Editing an antibody Fv against a DUF4160 domain-containing protein

The target was a DUF4160 domain-containing protein, possibly just one domain of it: MPTIRGFEKKKGFRFFFTSHDRGEEPHIHAEGSGGIMKVLLKDLSVEYSRGLTYSEERKILEIVERNRGFFIEEWRKFFKEK

The starting Fv (heavy chain H: and light chain L:, each numbered sequentially; residues without a prefix are the target's): VH: EVQLVESGGGLVKPGGSLKLSCTASGFTIGGSIMSWVRQTPEKRLEWVAFIIVKLDMKYYPDTVKGRFTISRDNAENTLYLQMSSLKSEDTAIYYCARTGSSDRQYWGLGTTLTVSS VL: DIQMTQSPSSLSASLGGRVTITCKASQDIYYALAWYQHKPGKGPRLLIHYTDKLAPGIPSRFSGSGSGRDYSFSISNLEPEDVATYYCLQLLPGRSFGAGTKLELK

Predicted structure:
């Protein structure tokens, strides 16, 4: 079972990454409404998205943009990257 | 095989408008992050717009925000930059690029805009 | 917008040598920094992304490092094709380049 680093929900979406993400470029997963999305923190690229409406995808990306620095810091702490 | 061709540059007076185009081949822009980057006569590079095409989410620096609009036509595989209220500082070579973080980037050769009285 | 202060503005170095270029951001950019090479008549070429990750096809004699506001880029074993202007770029949505460093060979 992967270890999960989850964050307090924002506008109904849960943001997280897992131990399976080790070695990848920093990214964040978002889930809600039965769907999930993976966003790269470097440039906001969407790696995949399923089960989310267009409006939900846009909301998630806005939240990631506003919290980008925080998520990158938490990623580096979780994976002990310097 | 991958090619980006910019067009629409020219000479414009201050306060004028111009629309640049960039036609892509060898990949579909609909799944990409697309960008406009310019090189000034002083050899400075400036990122003037990017779009996350799938979500129509657009980003601009303060220097062009409100004056420039990035857009696209997915059916024509073409990226646009609509520029208005042009200033002499906007004189530059404008490059179109595919700029995703997980793939090789591709750049055009540029189209020149001159803003002069 | 985040200002990027790039040093030096120009460099002269010998074939086979090593050079180092620095960039300082006006605020923390959280490792979101890239390095580009630009030659006349060509579009910019991505060398390094996310501080220290080589772009596809870029040789390992190019390297990057840094954190917070302070970032560095190095070229070792300089070759004639390395004559170019080099730029840092912060990758936050307002994206801004440093002023550039022109590299020449002695």
């Amino acid at each position: 079972m992967p270890t999960i680093r989850g964050f307090e929900k924002k506008k109904g979406f849960r943001f997280f990454f897992t131990s399976h993400d080790r070695g990848e470029e920093p990214h964040i997963h978002a889930e809600g409404s039965g769907g999930i999305m993976k966003v790269l923190l470097k440039d906001l690229s969407v790696e995949y998205s399923r089960g989310l409406t267009y409006s939900e995808e846009r909301k998630i990306l806005e939240i990631v943009e506003r919290n980008r620095g925080f998520f990158i810091e938490e990623w580096r702490k979780f994976f002990k990257e310097k | 095989e991958v090619q980006l061709v910019e067009s629409g540059g020219g000479l414009v007076k201050p306060g004028g408008s111009l629309k640049l185009s960039c036609t892509a081949s060898g990949f579909t822009i609909g799944g990409s992050i697309m960008s406009w980057v310019r090189q000034t006569p002083e050899k400075r590079l400036e990122w003037v717009a990017f779009i996350i095409v799938k979500l129509d989410m657009k980003y601009y620096p303060d220097t062009v925000k409100g004056r420039f609009t990035i857009s696209r036509d997915n059916a024509e595989n073409t990226l646009y930059l609509q520029m208005s209220s042009l200033k002499s500082e906007d004189t530059a070579i404008y490059y179109c690029a595919r700029t995703g973080s997980s793939d090789r980037q591709y750049w055009g050769l540029g189209t020149t805009l001159t803003v002069s009285s | 917008d985040i200002q990027m202060t790039q040093s030096p503005s120009s460099l002269s170095a010998s074939l086979g040598g090593r050079v180092t270029i620095t960039c300082k951001a006006s605020q923390d950019i959280y490792y979101a920094l890239a390095w580009y090479q630009h030659k006349p008549g060509k579009g910019p070429r991505l060398l390094i992304h996310y501080t220290d990750k080589l772009a596809p096809g870029i040789p390992s004699r190019f390297s990057g490092s840094g954190s917070g506001r302070d970032y560095s880029f190095s070229i070792s074993n300089l070759e004639p094709e390395d004559v170019a202007t080099y730029y840092c770029l912060q990758l936050l949505p307002g994206r801004s380049f440093g002023a550039g460093t022109k590299l020449e060979l002695k």

Nothing was tested at the bench, so all structures and effects on binding are a model's predictions.

Trial 1. H:Ile33 to Lys in CDR-H1, together with L:Tyr30 to Arg and L:Ala32 to Pro in CDR-L1, was predicted to destabilize the complex severely. H:Ile33 had rested against target Ser45, L:Tyr30 had covered Gly69, Ile72 and Glu73 on a target helix, and L:Ala32 had grazed Arg68. The variant could not be placed reliably on the target. New charges or a proline-constrained backbone might have been responsible, but the edits could not be separated. The starting design remained the current lead.

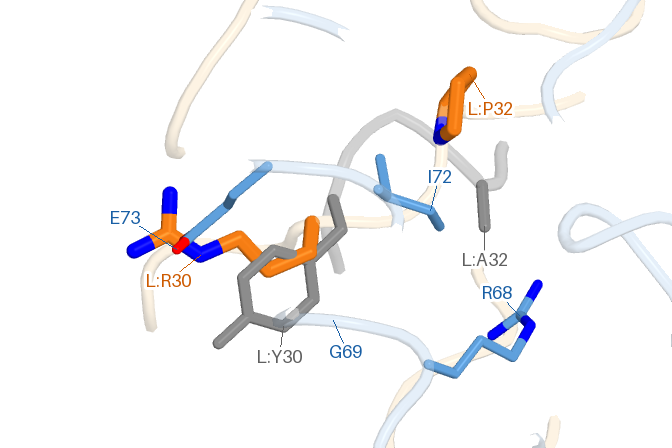
L:Tyr30 to Arg and L:Ala32 to Pro, overlaid on the earlier pose near target Arg68, Gly69, Ile72 and Glu73, with old side chains gray, new ones orange and target residues blue. The close-ups each come from a single predicted structure, whose polar contacts are dashed; the discussion ignores those that don't recur across predictions.

Trial 2. With H:Gly100 to Tyr in CDR-H3, predicted affinity was much lower. The glycine had made only slight contact with Asp43 and Ser45 in a target loop, and the tyrosine variant had no dependable binding mode. Glycine takes little room and permits unusual backbone angles, so the ring may have crowded the target or reshaped CDR-H3.

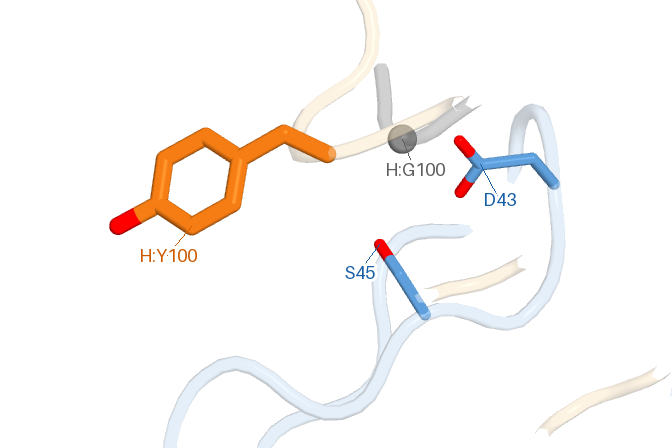
H:Gly100 to Tyr beside target Asp43 and Ser45.

Trial 3. L:Arg95 to Asn in CDR-L3 was predicted to diminish binding sharply. The arginine had only brushed target Asp43, yet without it the model was unsure where the antibody sat. So faint a contact did not explain the loss, although a positive charge near an aspartate can help even at a distance.

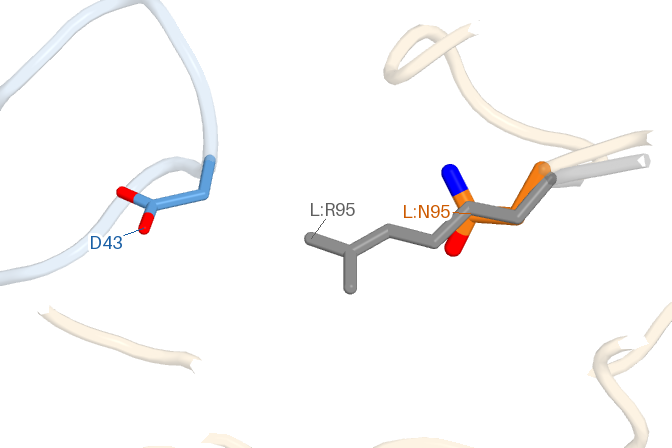
L:Arg95 to Asn near target Asp43.

Trial 4. Combining L:Tyr30 to Leu, L:Ala32 to Asp and, in CDR-L3, L:Leu92 to Tyr gave a far lower predicted affinity. The original residues had faced the target helix, L:Tyr30 along Gly69, Ile72 and Glu73, L:Leu92 against Arg68, and L:Ala32 just within reach of Arg68. No trustworthy complex emerged. Burying an aspartate can be costly, but no single edit could be blamed.

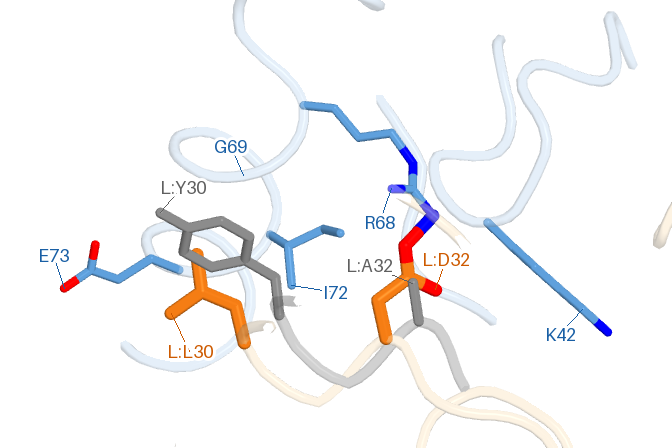
L:Tyr30 to Leu and L:Ala32 to Asp with target Lys42, Arg68, Gly69, Ile72 and Glu73.

Trial 5. L:Arg95 to Thr was predicted to destabilize the complex greatly. The arginine's light touch on target Asp43 gave way to an uncertain pose. Threonine and asparagine are both short and neutral, which suggested that the position needed arginine's charge, its reach or its support of the surrounding loops.

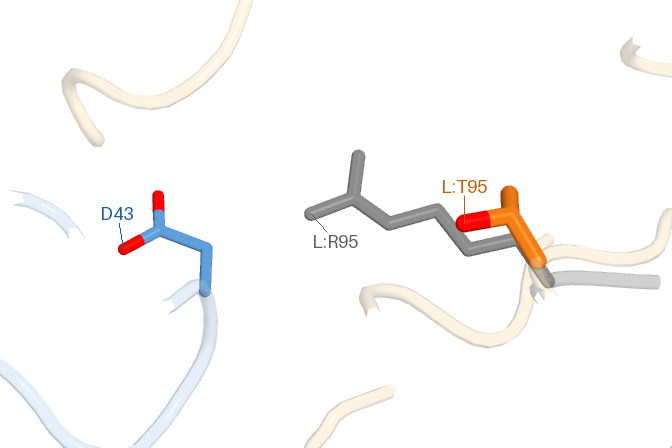
L:Arg95 to Thr near target Asp43.

Trial 6. H:Ile52 to Leu and H:Met57 to Ile in CDR-H2, with H:Ser101 to Gly in CDR-H3, left predicted affinity essentially unchanged. H:Leu52 only skimmed target Leu44 and Leu61, whereas the isoleucine had sat firmly on Leu44. H:Ile57 kept Arg58 but lost Leu61. H:Gly101 gave up the serine's side-chain hydrogen bond to Asp43 and its packing against Lys42, but kept the backbone bonds to both and added one to Ser45. Elsewhere, L:Tyr50 reached Ile72 and H:Asp56 lost its backbone bond to Arg58. Gains and losses apparently balanced, and the edits were not kept.

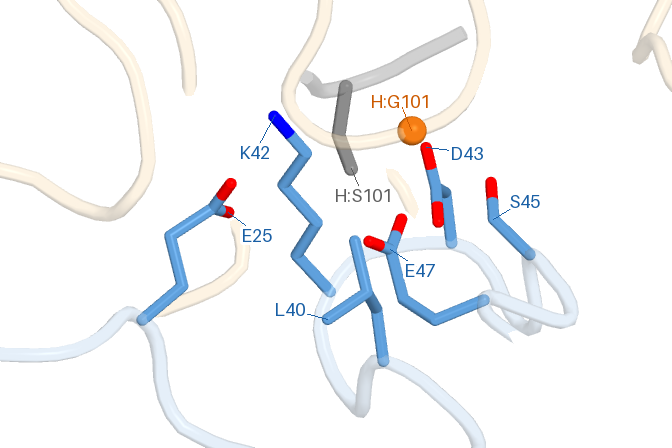
H:Ser101 to Gly with target Glu25, Leu40, Lys42, Asp43, Ser45 and Glu47.

Trial 7. Predicted affinity was lower with L:Tyr31 to Gln in CDR-L1. The tyrosine had both lain against target Arg76 and hydrogen-bonded to it, while the glutamine variant's placement was doubtful. An aromatic ring suits arginine's flat, charged end, and a flexible neutral amide was probably a weaker partner.

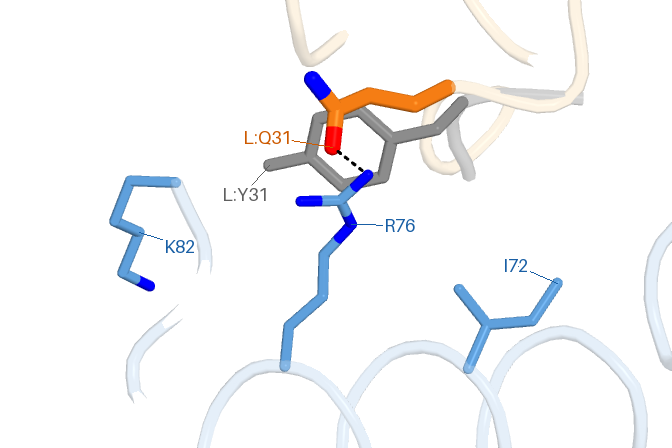
L:Tyr31 to Gln near target Ile72, Arg76 and Lys82.

Trial 8. H:Lys54 to Leu in CDR-H2 was predicted to diminish binding drastically. The lysine had formed a salt bridge with Glu57 on the target helix, and the variant found no convincing position. Leucine cannot pair with a carboxylate, so the edit may have removed an anchor for this loop.

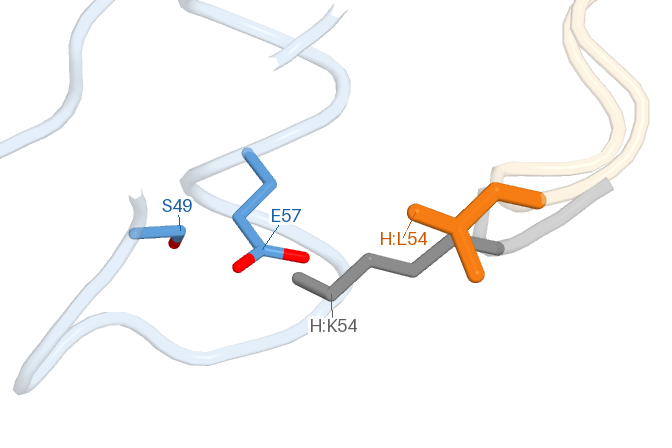
H:Lys54 to Leu near target Ser49 and Glu57.

Trial 9. A large destabilization of the complex was predicted for L:Leu91 to Lys in CDR-L3. The leucine had nestled against target Lys42, and the model could not settle on a pose after the change. With Arg68 also nearby, the lysine probably brought positive charge into an already positive spot.

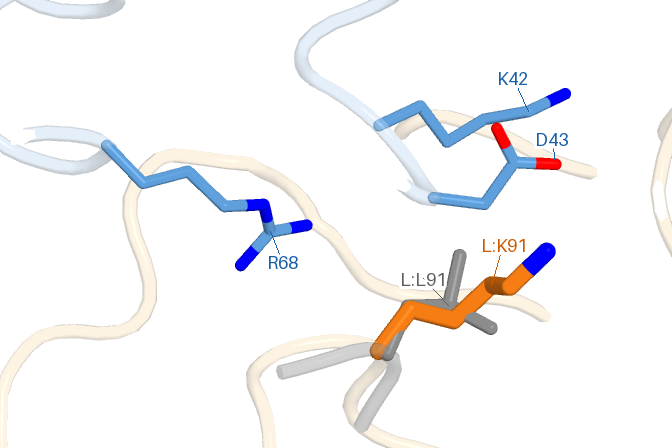
L:Leu91 to Lys, overlaid on the earlier pose, with target Lys42, Asp43 and Arg68.

Trial 10. H:Thr99 to Lys in CDR-H3 gave a much lower predicted affinity. The threonine had no consistent contact with the target, and the variant's binding mode was unresolved, so contacts offered no explanation. A long, charged side chain may have disturbed the loop that presented H:Ser101 to target Lys42 and Asp43.

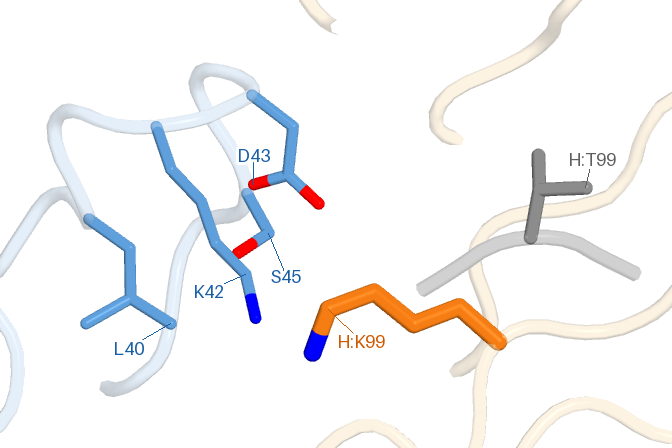
H:Thr99 to Lys with target Leu40, Lys42, Asp43 and Ser45.

Trial 11. H:Ser102 to Asp, also in CDR-H3, was predicted to destabilize the complex strongly. The serine had not touched the target steadily, and the variant could not be positioned with confidence. No lost contact accounted for this, though repulsion from nearby target Glu47 was a plausible cause.

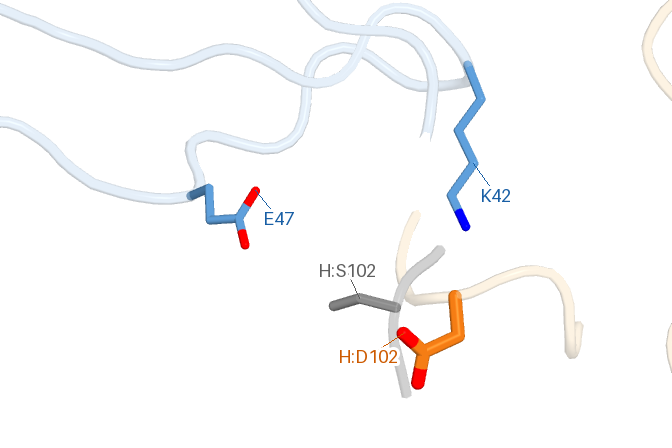
H:Ser102 to Asp near target Lys42 and Glu47.

Trial 12. L:Tyr30 to His was predicted to boost binding, and the variant became the current lead. Histidine stayed against target Gly69 and Glu73, let go of Ile72 and added a hydrogen bond to Glu73. Its smaller ring, able to donate a bond from nitrogen, seemed well matched to this acidic patch. Elsewhere, L:Asp52 gained a salt bridge with Arg76, L:Tyr31 met Glu73 and H:Leu55 settled against Tyr54. Framework residue L:His49 lost its hydrogen bond to Lys42, and L:Leu92 drew back from Arg68. The benefit may therefore have come partly from a shift across the interface.

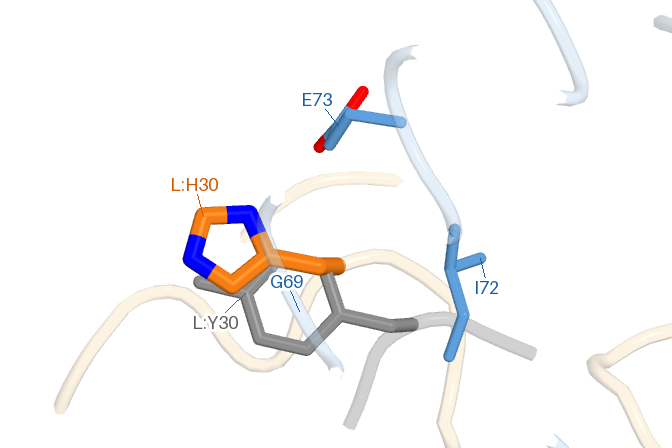
L:Tyr30 to His against target Gly69, Ile72 and Glu73.

Trial 13. On the new lead, H:Lys54 to Phe was predicted to diminish binding greatly. The lysine had been paired with target Glu57, and its replacement left no reliable pose. An aliphatic and an aromatic substitute had now fared alike, suggesting that hydrophobic bulk could not stand in for the salt bridge.

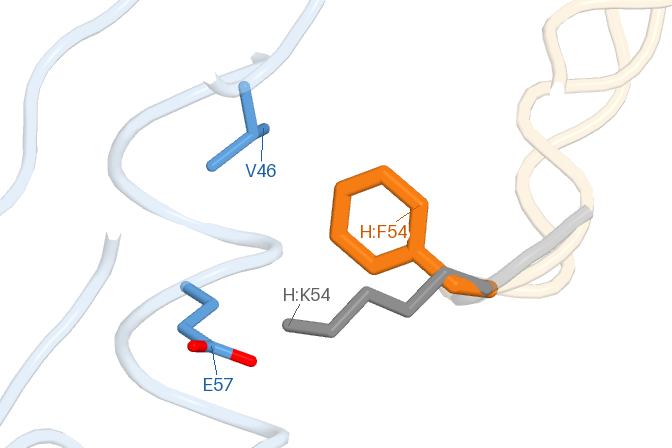
H:Lys54 to Phe, overlaid on the earlier pose, near target Val46 and Glu57.

Trial 14. With L:Leu91 to Thr, predicted affinity was higher, and the edit joined L:His30 in the current lead. In the preceding lead, the leucine had hydrogen-bonded to target Arg68 through its backbone. Threonine preserved that bond and added one from its side chain. A small, neutral hydroxyl probably suited these positive surroundings, since it could accept a bond from arginine without the repulsion expected of lysine.

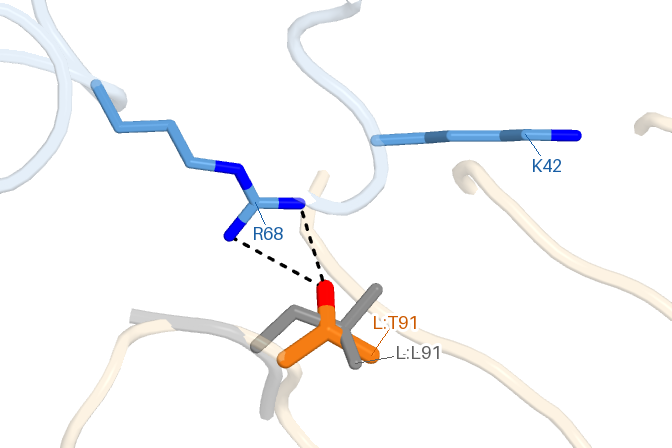
L:Leu91 to Thr with target Lys42 and Arg68.

Trial 15. L:Arg95 to Glu was predicted to destabilize the complex severely. The arginine still only grazed target Asp43, and the glutamate variant had no credible placement. Reversing the charge could have repelled Asp43, but neutral replacements had also fared badly. The likelier common cause was the loss of arginine itself, whose role the contacts did not reveal.

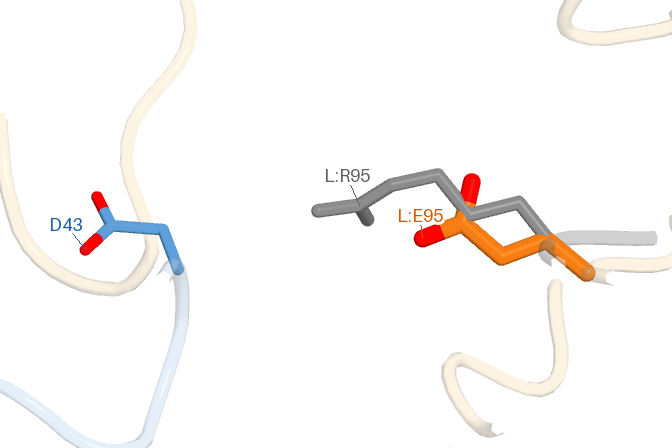
L:Arg95 to Glu, overlaid on the earlier pose, near target Asp43.

Trial 16. H:Asp56 to Arg in CDR-H2 was predicted to diminish binding. The aspartate's backbone had hydrogen-bonded to target Arg58, whereas the arginine made only glancing contact there. Neighboring H:Leu55 also lost its packing against Arg58, although H:Gly100 gained a backbone bond to Ser45. Putting a positive side chain beside Arg58 plausibly loosened the loop's hold on the helix.

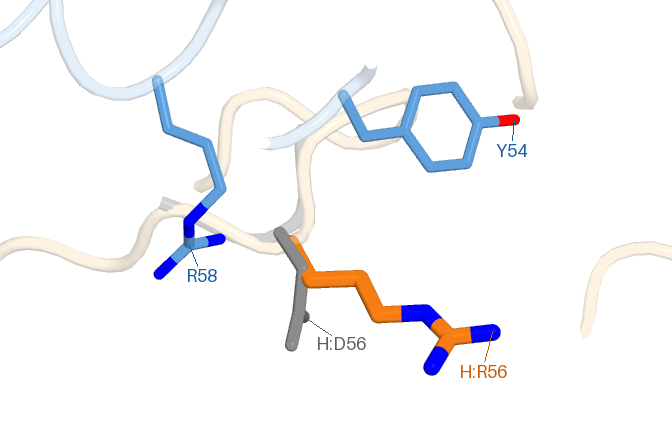
H:Asp56 to Arg near target Tyr54 and Arg58.

Trial 17. L:Ala32 to Leu was predicted to stabilize the complex and was carried into the current lead. Alanine had hardly reached target Arg68 and Ile72, but leucine pressed against both and against Lys42. It probably filled spare room between Ile72 and the hydrocarbon stems of the basic side chains. This apparently outweighed the loss of L:Tyr31's contacts with Ile72 and Glu73 and of a backbone bond from H:Ser101 to Ser45.

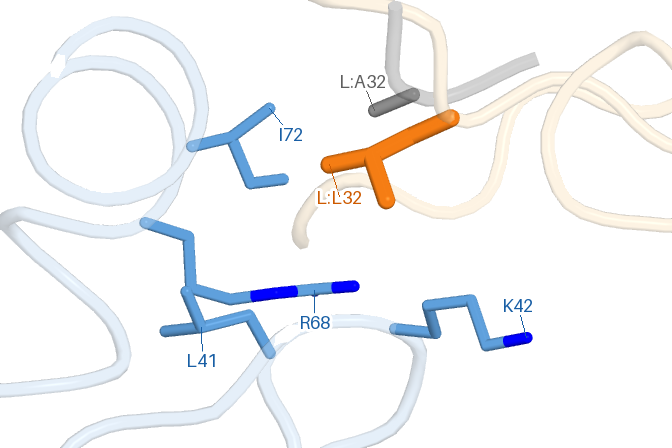
L:Ala32 to Leu among target Leu41, Lys42, Arg68 and Ile72.

Trial 18. L:Tyr31 to Asp, L:Tyr50 to Leu in CDR-L2 and L:Leu92 to Gln together gave a higher predicted affinity, and all were kept. Where the tyrosine had leaned on target Arg76, L:Asp31 formed salt bridges with Arg76 and Lys82, something the neutral glutamine tried earlier could not do. L:Leu50 retained the contacts with Pro26, Lys42 and Ile72 and added a backbone hydrogen bond to Arg76. L:Gln92, like the leucine before it, scarcely met Arg68. Elsewhere, H:Ser101 gained a backbone bond to Lys42 and L:His49 packed against and hydrogen-bonded to Glu25, while L:Leu32 lost Lys42 and Ile72. The salt bridges were an attractive explanation, but no edit was tested alone.

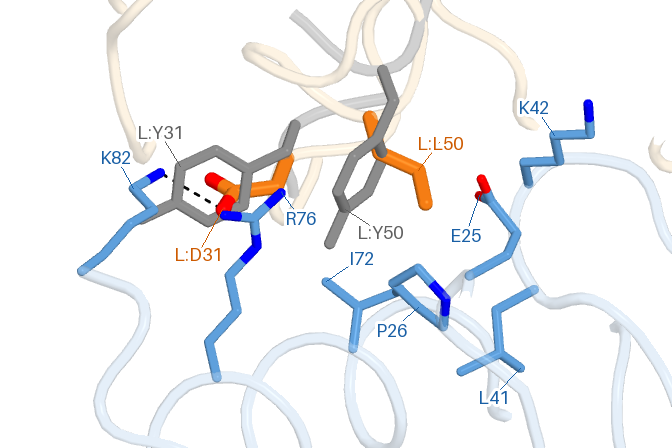
L:Tyr50 to Leu and L:Tyr31 to Asp with target Glu25, Pro26, Leu41, Lys42, Ile72, Arg76 and Lys82.

The design from trial 18 was the best overall, with a confidently modelled interface and a far higher predicted affinity than the start. It carried L:His30, L:Asp31, L:Leu32, L:Leu50, L:Thr91 and L:Gln92, with the heavy chain unchanged: VH: EVQLVESGGGLVKPGGSLKLSCTASGFTIGGSIMSWVRQTPEKRLEWVAFIIVKLDMKYYPDTVKGRFTISRDNAENTLYLQMSSLKSEDTAIYYCARTGSSDRQYWGLGTTLTVSS VL: DIQMTQSPSSLSASLGGRVTITCKASQDIHDLLAWYQHKPGKGPRLLIHLTDKLAPGIPSRFSGSGSGRDYSFSISNLEPEDVATYYCLQTQPGRSFGAGTKLELK

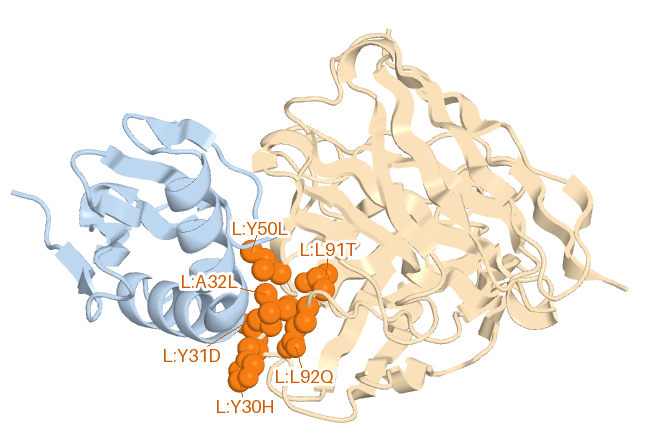
The whole final complex, with the target pale blue, the binder pale orange and side chains that differ from the start as orange spheres.

Against this target, the predictions favored a binder that matched the charges along the helical face while holding the Lys42 to Ser45 loop. On the heavy chain, that meant a positive H:Lys54 for Glu57, and hydrophobic H:Ile33, H:Ile52, H:Leu55 and H:Met57 around Leu44, Leu61 and the stem of Arg58. The backbones of H:Leu55 and H:Asp56 bonded to the helix. CDR-H3 did best with small residues, H:Ser101 bonding to Lys42 and Asp43 through its backbone and H:Ser102 reaching Glu47 in the final model.

On the light chain, the predictions favored a hydrogen-bonding ring at L:30 for Glu73, a small hydroxyl at L:91 for Arg68, and a medium hydrophobic side chain at L:32 beside that same arginine. Acidic L:Asp31 and L:Asp52 complemented the basic patch of Arg76 and Lys82, and L:Leu50 covered Pro26, Lys42 and Ile72, although the edits at L:31 and L:50 were supported only as part of a group.

The predictions argued against hydrophobic replacements for H:Lys54, positive charge at H:56 or L:91, a neutral amide at L:31, and the bulky or charged residues tried at H:99, H:100 and H:102. They also favored keeping L:Arg95, which tolerated none of the substitutions tried despite its faint contact with the target.